The problem at this site on the aspartate dehydrogenase domain-containing protein from Enterocloster clostridioformis is mixed chemistry. A binder has to cover a greasy helix face, satisfy the backbone of an exposed strand edge, and accommodate polar side chains, including several lysines. All structures and binding effects here come from computer modelling and were not measured.

Target: MERINQAGSESEAKLYVASGAIGGFDLMRAVRFGGLGDAEIHTTKNPHSLNGAPYLDGKELPEHQEQLVFKGSSREAIAGFPKNVNVAVSMALATLGVDETRVKISSCPGLEINIHDIRLNGDFGTIEIKVAVKPSEKNAKSSTLAAWSVLALLEKMSQTIML

Starting binder, our initial lead: GFSMEQVAVYDVKEADLDRDTLEEIYDDLGLSDWEPIGIVVNSDSPVFLPSLLRRGDTYAAFLYDNEEDKIYVYKIVRHH

Computed backbone of the complex, before any changes:
Amino acid sequence: MERINQAGSESEAKLYVASGAIGGFDLMRAVRFGGLGDAEIHTTKNPHSLNGAPYLDGKELPEHQEQLVFKGSSREAIAGFPKNVNVAVSMALATLGVDETRVKISSCPGLEINIHDIRLNGDFGTIEIKVAVKPSEKNAKSSTLAAWSVLALLEKMSQTIML
Amino acid sequence: GFSMEQVAVYDVKEADLDRDTLEEIYDDLGLSDWEPIGIVVNSDSPVFLPSLLRRGDTYAAFLYDNEEDKIYVYKIVRHH
Repeated sequence: MERINQAGSESEAKLYVASGAIGGFDLMRAVRFGGLGDAEIHTTKNPHSLNGAPYLDGKELPEHQEQLVFKGSSREAIAGFPKNVNVAVSMALATLGVDETRVKISSCPGLEINIHDIRLNGDFGTIEIKVAVKPSEKNAKSSTLAAWSVLALLEKMSQTIML
Repeated sequence: GFSMEQVAVYDVKEADLDRDTLEEIYDDLGLSDWEPIGIVVNSDSPVFLPSLLRRGDTYAAFLYDNEEDKIYVYKIVRHH
């Protein structure tokens, strides 16, 4: 099967990464030069999406009570909640790395979307990004923004002015 | 512009989501010789695998949904 593409052998000399379920990576990369000191992502999900995670050790989350389930580093979140890791890893790679980027995970009964709250603090001040995207009536619930990010990436690659 | 169409859905348990399974799907869809050009950061996927393939003006994108245990496959065509 195909392996990761070789650099410099195609008209596209690089492996492109679509933003997926979040955004703001341009801001994250920029503020690293502006004295970024703290980076955190707080993900809120339905308890049914979180149950079964290794961190919970077989315990089921309350079905009628909102609660903070996890607080730690991105590295610890990867171990405890592997199904939620892609967003946290992507942010960690863009900011302070897996040991210095913080993750919070909350359970919210009845929630039908995932909510991501990103906070970046440093000498530049504060940046907050909230992603709370509703599913389309005609599309797969949790993948809608990811699919759109692919189209946005392909459009960007096709333009002279790349935003 | 671009058009996007869902062309396939596969039932895949997260425990079975690996390179071998993706390679079987690529083969099933006739995509084994397509150029891997990227990955899609998906909040539901635990592994960064080549999930965006290209042949000419046509692309295939693979998105995993761990709540349904499904891979959704999209065909994307660039129109000039």

## Design 1: Tyr59Lys

Binder Tyr59 sits on a strand and rests against target Leu154. With lysine there, the design scores below the current lead, and the model cannot place it reliably. A charged, flexible side chain is probably poor cover for leucine.

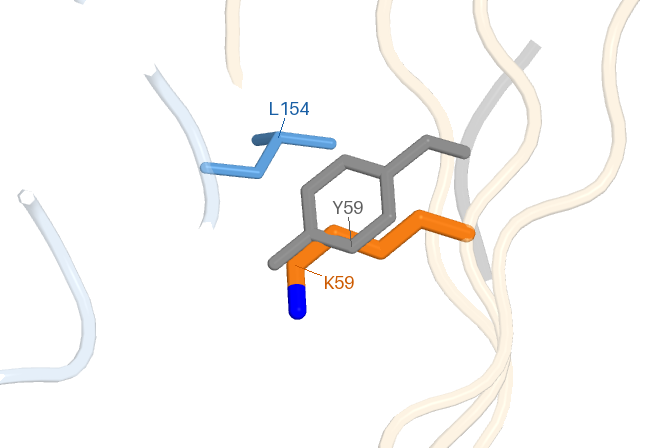
Tyr59Lys beside target Leu154, with the old side chain in gray, the new one in orange and target residues in blue. The close-ups each come from a single predicted structure, whose polar contacts are dashed; the text goes by what most predictions agree on, which may be fewer bonds.

## Design 2: Met4Ile/Glu35Arg

Binder Met4 packs against target Ala147 and Leu151, while binder Glu35 lies near the like-charged target Glu10. The pair is predicted to diminish binding sharply, leaving no dependable pose. The charge reversal looks sensible on paper, so branched isoleucine may be the misfit, but the effects cannot be separated.

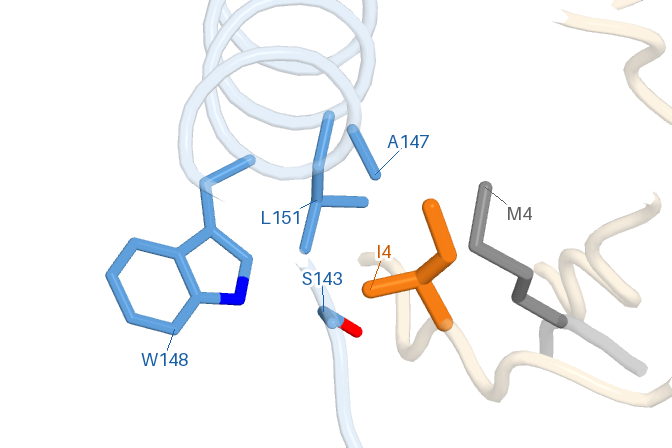
Met4Ile near target Ala147, Trp148 and Leu151.

## Design 3: Met4Phe/Tyr26Lys/Ser43Arg/Arg54Phe

In the binder, Met4 covers target Ala147 and Leu151, loop residue Ser43 grazes the region around target Asn86 and Asn114, and Tyr26 and Arg54 have no lasting contacts. This is a much poorer predicted binder, with an uncertain placement. Added bulk at position 4 or 43 could be responsible.

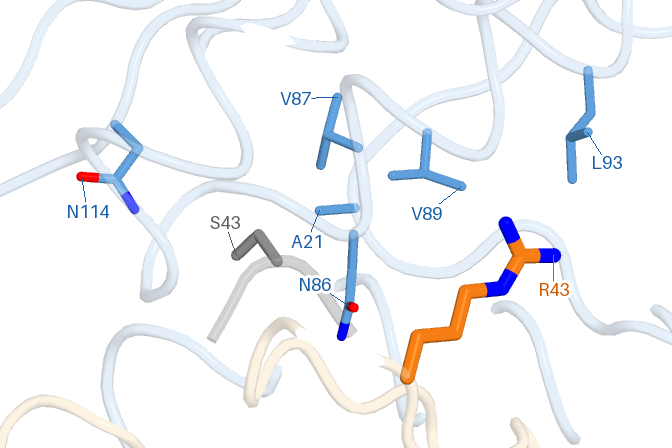
Ser43Arg laid onto the earlier design's pose, near target Ala21, Asn86, Val87 and Asn114.

## Design 4: Arg19Trp/Glu23Asp/Arg54Ala/Tyr59Ile

Of these binder residues, only Tyr59 has a steady partner, target Leu154. The design scores far below the current lead and finds no convincing pose. Losing the tyrosine is a plausible cause, though the other replacements may contribute.

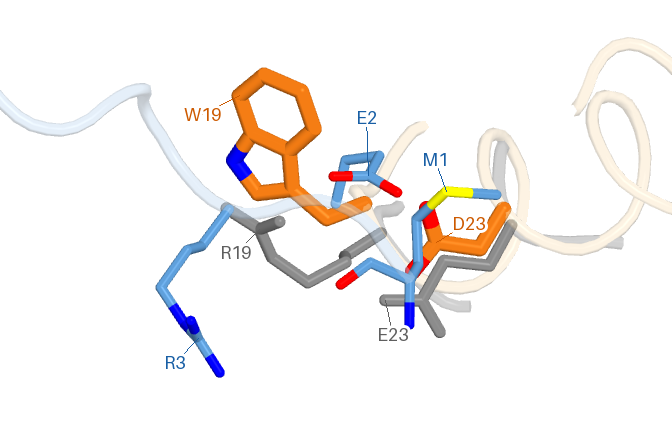
Arg19Trp and Glu23Asp laid onto the earlier design's pose, near target Met1, Glu2 and Arg3.

## Design 5: Ile25Leu

Ile25, in the binder's helix, does not engage the target. Predicted binding is essentially unchanged. Leucine makes no lasting contact either, and the starting binder remains the current lead.

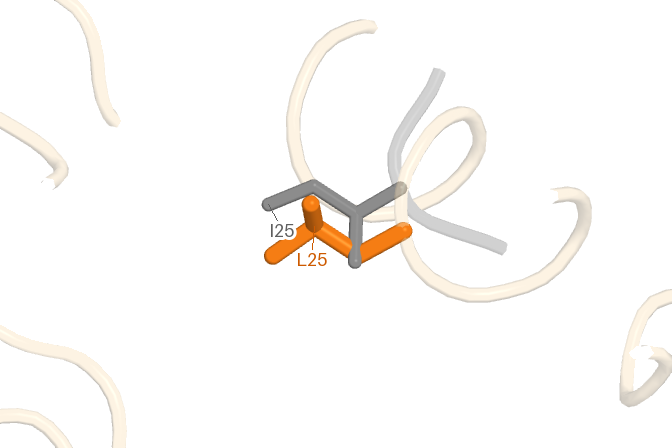
Ile25Leu, with no target residue close enough to draw.

## Design 6: Phe2Ala/Glu23Gly/Tyr26Leu/Ala61Thr

Binder Phe2 lies against target Leu154 and Glu155, binder Ala61 brushes target Val150, and the other two positions lack steady partners. The result is expected to be a weaker binder. Binder Thr61 now packs on Val150, but Ala2 only grazes target Leu151, and binder Arg78 leaves target Ser158. Removing the ring probably uncovers the target helix, and glycine may also loosen the binder's own helix.

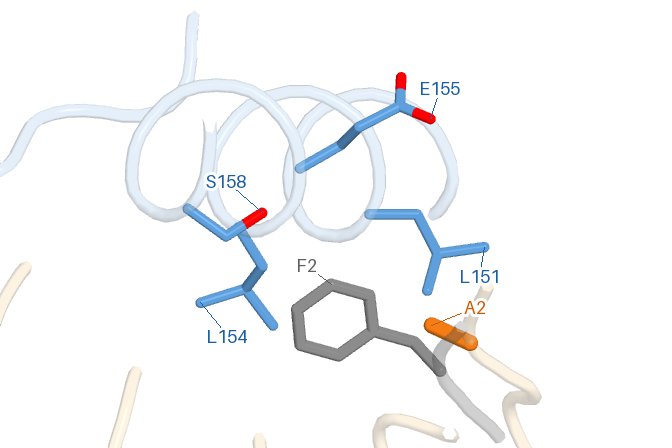
Phe2Ala with target Leu151, Leu154, Glu155 and Ser158.

## Design 7: Glu14Asn/Ser43Asp

Binder Glu14 forms a salt bridge with target Lys83, and binder Ser43 only skims the surface near target Asn114. Together the replacements are predicted to boost binding, so this becomes the current lead.

Binder Asn14 still touches Lys83 but gives up the salt bridge. Binder Asp43 hydrogen-bonds to target Asn114 and His116 and packs against Ala21 and Ser142, while binder Val41 gains nearby packing. A short carboxylate among hydrogen-bond donors is the likelier source of the gain, although neither replacement is tested alone.

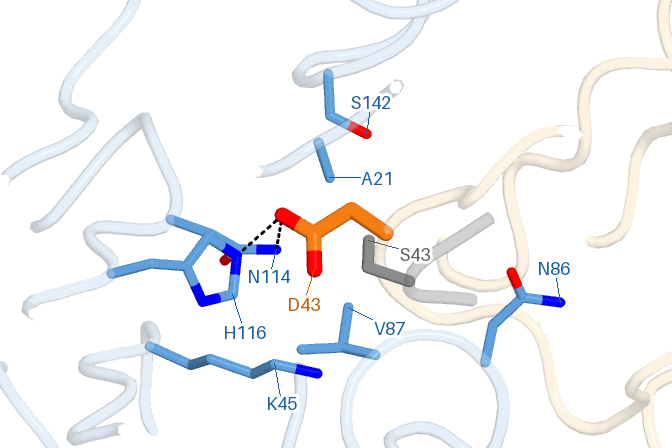
Ser43Asp among target Ala21, Lys45, Asn114, His116 and Ser142.

## Design 8: Arg19Glu/Glu23Lys

Neither binder helix residue has a steady target partner at this stage. The design scores about level with the current lead and is not kept. Binder Glu19 just reaches target Arg3, Lys23 stays free, and some new contacts elsewhere bring no net benefit.

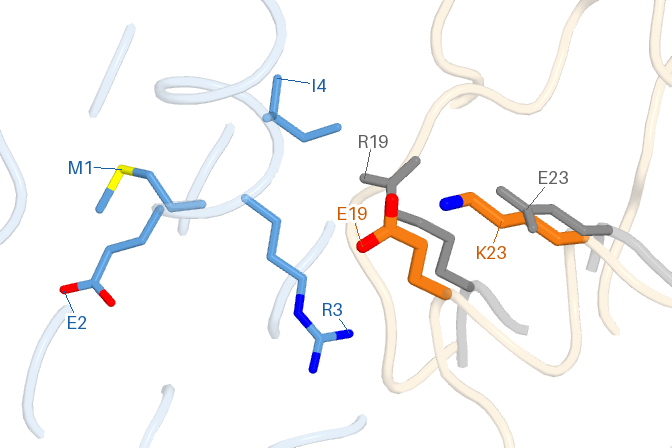
Arg19Glu and Glu23Lys near target Met1, Glu2, Arg3 and Ile4.

## Design 9: Tyr59Leu

Here binder Tyr59, the partner of target Leu154, gets an aliphatic substitute. That makes a poorer predicted binder. Leucine still touches Leu154, but binder Ala61 loses target Val150 and binder Ile76 loses target Leu151. Hydrophobicity alone seems insufficient, and tyrosine's shape may support the surrounding packing.

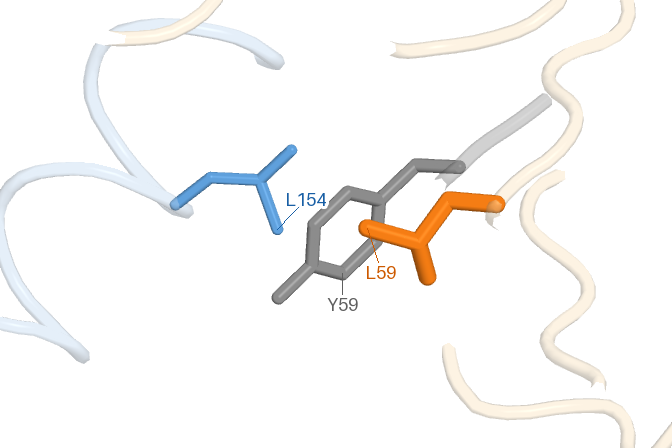
Tyr59Leu against target Leu154.

## Design 10: Glu23Tyr

Binder Glu23 has no regular contact with the target. Tyrosine leaves predicted binding about where it was. The ring finds no partner either, and the current lead stands.

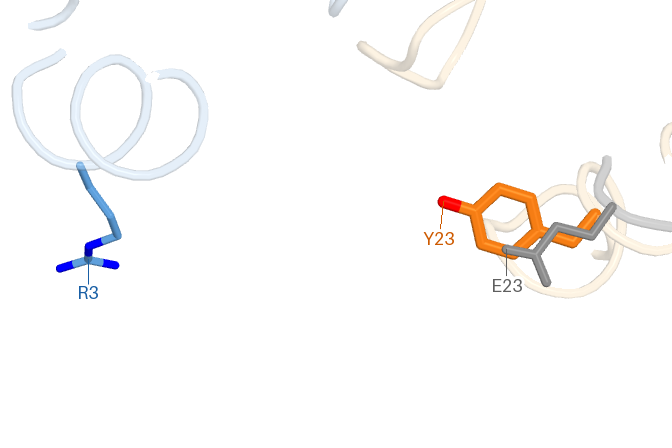
Glu23Tyr near target Arg3.

## Design 11: Gln6Ser/Ser45Glu/Asn66Ser/Tyr72Phe

Binder Ser45 makes backbone hydrogen bonds with target Lys83 and Asn86, and binder Asn66 leans on Lys83. Gln6 and Tyr72 have no steady partners in the current lead. This combination is expected to be a much stronger binder, and all four replacements carry forward.

Binder Glu45 keeps the backbone bonds and adds a hydrogen bond to Asn86, while binder Phe72 packs on target Lys141. Neither new serine holds a contact. Binder Asp44 and Pro46 also settle against target Lys83 and Pro82, respectively. Better loop anchoring and a nonpolar ring beside lysine's hydrocarbon stem could both contribute.

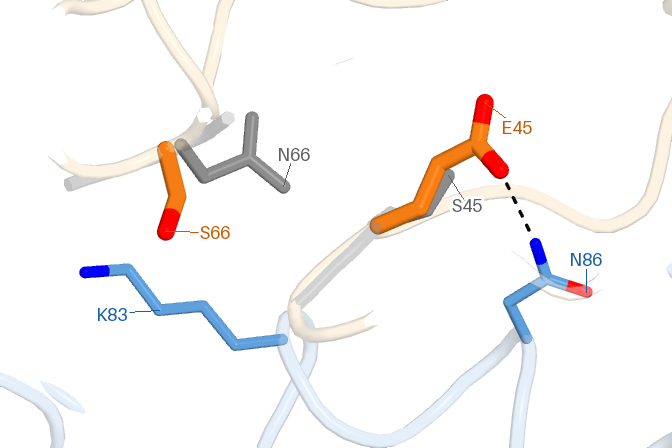
Ser45Glu and Asn66Ser with target Lys83 and Asn86.

## Design 12: Tyr74Met

Binder Tyr74 packs on target Lys141 and Ser142 and hydrogen-bonds to the Ser142 backbone. The methionine version scores above the current lead and takes its place. It keeps both packing contacts without the hydrogen bond, while binder Met4 reaches Ser142 and binder Ala61 regains target Val150. A slimmer, flexible side chain may let the sheet sit closer.

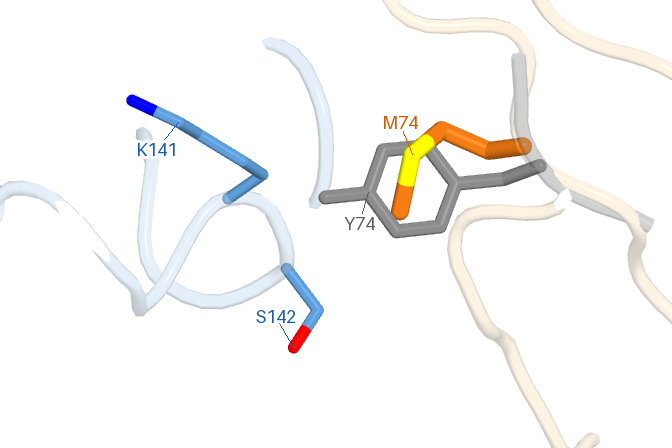
Tyr74Met against target Lys141 and Ser142.

## Design 13: Arg78Lys

Binder Arg78 rests on target Ser158. Lysine makes no appreciable difference to predicted binding and is not adopted. It scarcely reaches Ser158, suggesting that this contact contributes little.

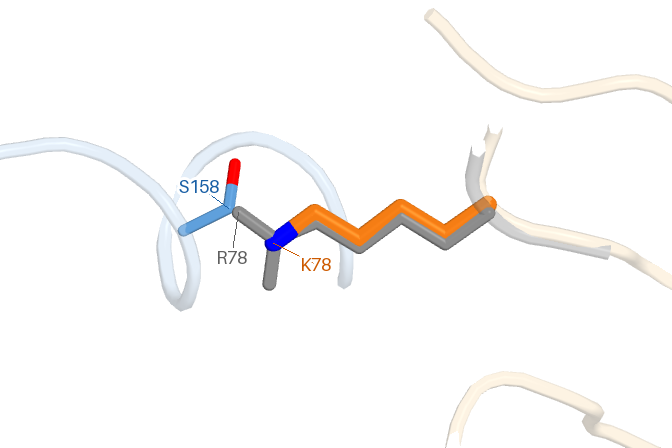
Arg78Lys beside target Ser158.

## Design 14: Ile39Gln/Val41Lys/Leu52Ile/Tyr59Phe

Binder Ile39 and Val41 pair with the target backbone at Tyr16, Ala18 and Ala21. Ile39 also packs on target Leu15, and Val41 on Val87 and its neighbours. Binder Leu52 and Tyr59 cover target Val150 and Leu154, respectively. The design falls far below the current lead in score, with no trustworthy pose. Putting polar and charged groups into tight packing is the likeliest problem, so this says little about Phe59 itself.

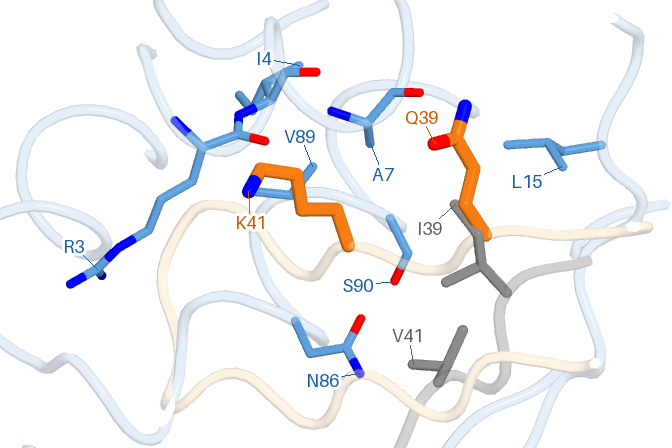
Val41Lys and Ile39Gln laid onto the earlier design's pose, near target Leu15, Asn86, Val89 and Ser90.

## Design 15: Met4Ile/Ile37Glu/Asn42Ile/Glu45Ser

Binder Met4 spans target Ser142, Ala147, Val150 and Leu151. Binder Ile37 pairs with the backbone of target Tyr16, and binder Asn42 and Glu45 hydrogen-bond to target Asn86. Replacing them is predicted to diminish binding greatly.

The pose shifts and the strands slip out of register: binder Ile39 now pairs with target Lys14, and binder Val41 with Tyr16. The bonds from positions 42 and 45 to Asn86 vanish, and Ile4 loses Ala147 and Val150. Binder Ile42 finds target Ala18 and Val150, apparently too little to compensate.

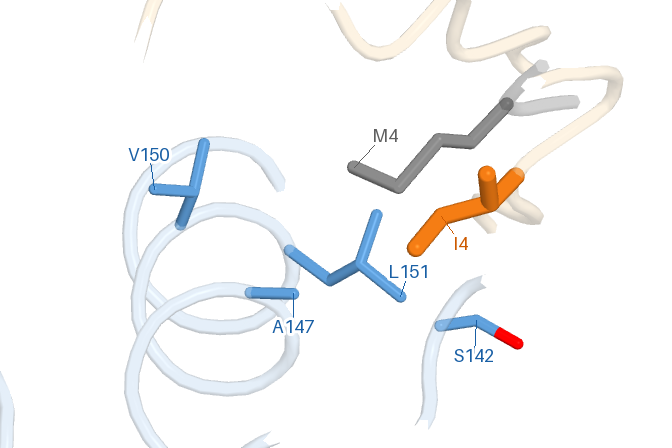
Met4Ile with target Ser142, Ala147, Val150 and Leu151.

## Design 16: Arg19Glu/Phe72Tyr

In the current lead, binder Arg19 forms a salt bridge with target Glu10, and binder Phe72 packs on target Lys141. The variant is expected to be a weaker binder. Tyr72 retains its contact, but Glu19 loses the bridge. That may explain why a reversal tolerated in design 8, before the bridge existed, accompanies a loss here, though the added hydroxyl could also matter.

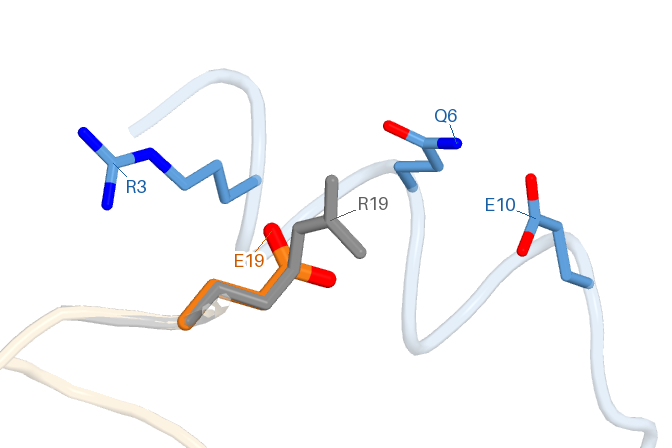
Arg19Glu near target Arg3, Gln6 and Glu10.

## What this target wants

The best overall is design 12, carrying Gln6Ser/Glu14Asn/Ser43Asp/Ser45Glu/Asn66Ser/Tyr72Phe/Tyr74Met. It is a far better predicted binder than the start, with a confidently modelled interface.

Final binder: GFSMESVAVYDVKNADLDRDTLEEIYDDLGLSDWEPIGIVVNDDEPVFLPSLLRRGDTYAAFLYDSEEDKIFVMKIVRHH

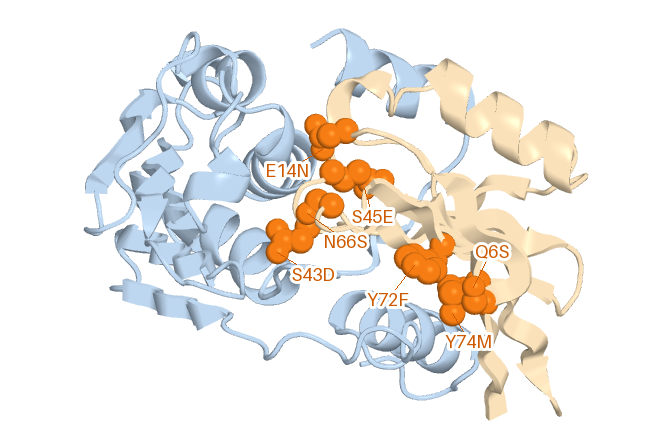
The final complex, with the target pale blue, the binder pale orange and side chains that differ from the start as orange spheres.

The predictions favor keeping binder Ile37, Ile39 and Val41 paired along the target's strand edge, with nonpolar side chains. The target helix from Ala147 to Leu154 appears to want hydrophobic cover from binder Phe2, Met4 and Tyr59, with the clearest evidence for tyrosine at 59.

In the binder loop, the favored designs use Asp43 to reach target Asn114 and His116, and Asn42 and Glu45 to hold target Asn86. Beside target Lys141 they favor nonpolar Phe72 and Met74, of which only the methionine is tested alone. Binder Arg19 looks worth keeping once it meets target Glu10, while binder positions 23, 25 and 78 tolerate some change.

The predictions argue against shrinking the helix-covering residues, putting charge into packed nonpolar positions, or disturbing the strand pairing and its loop anchors together.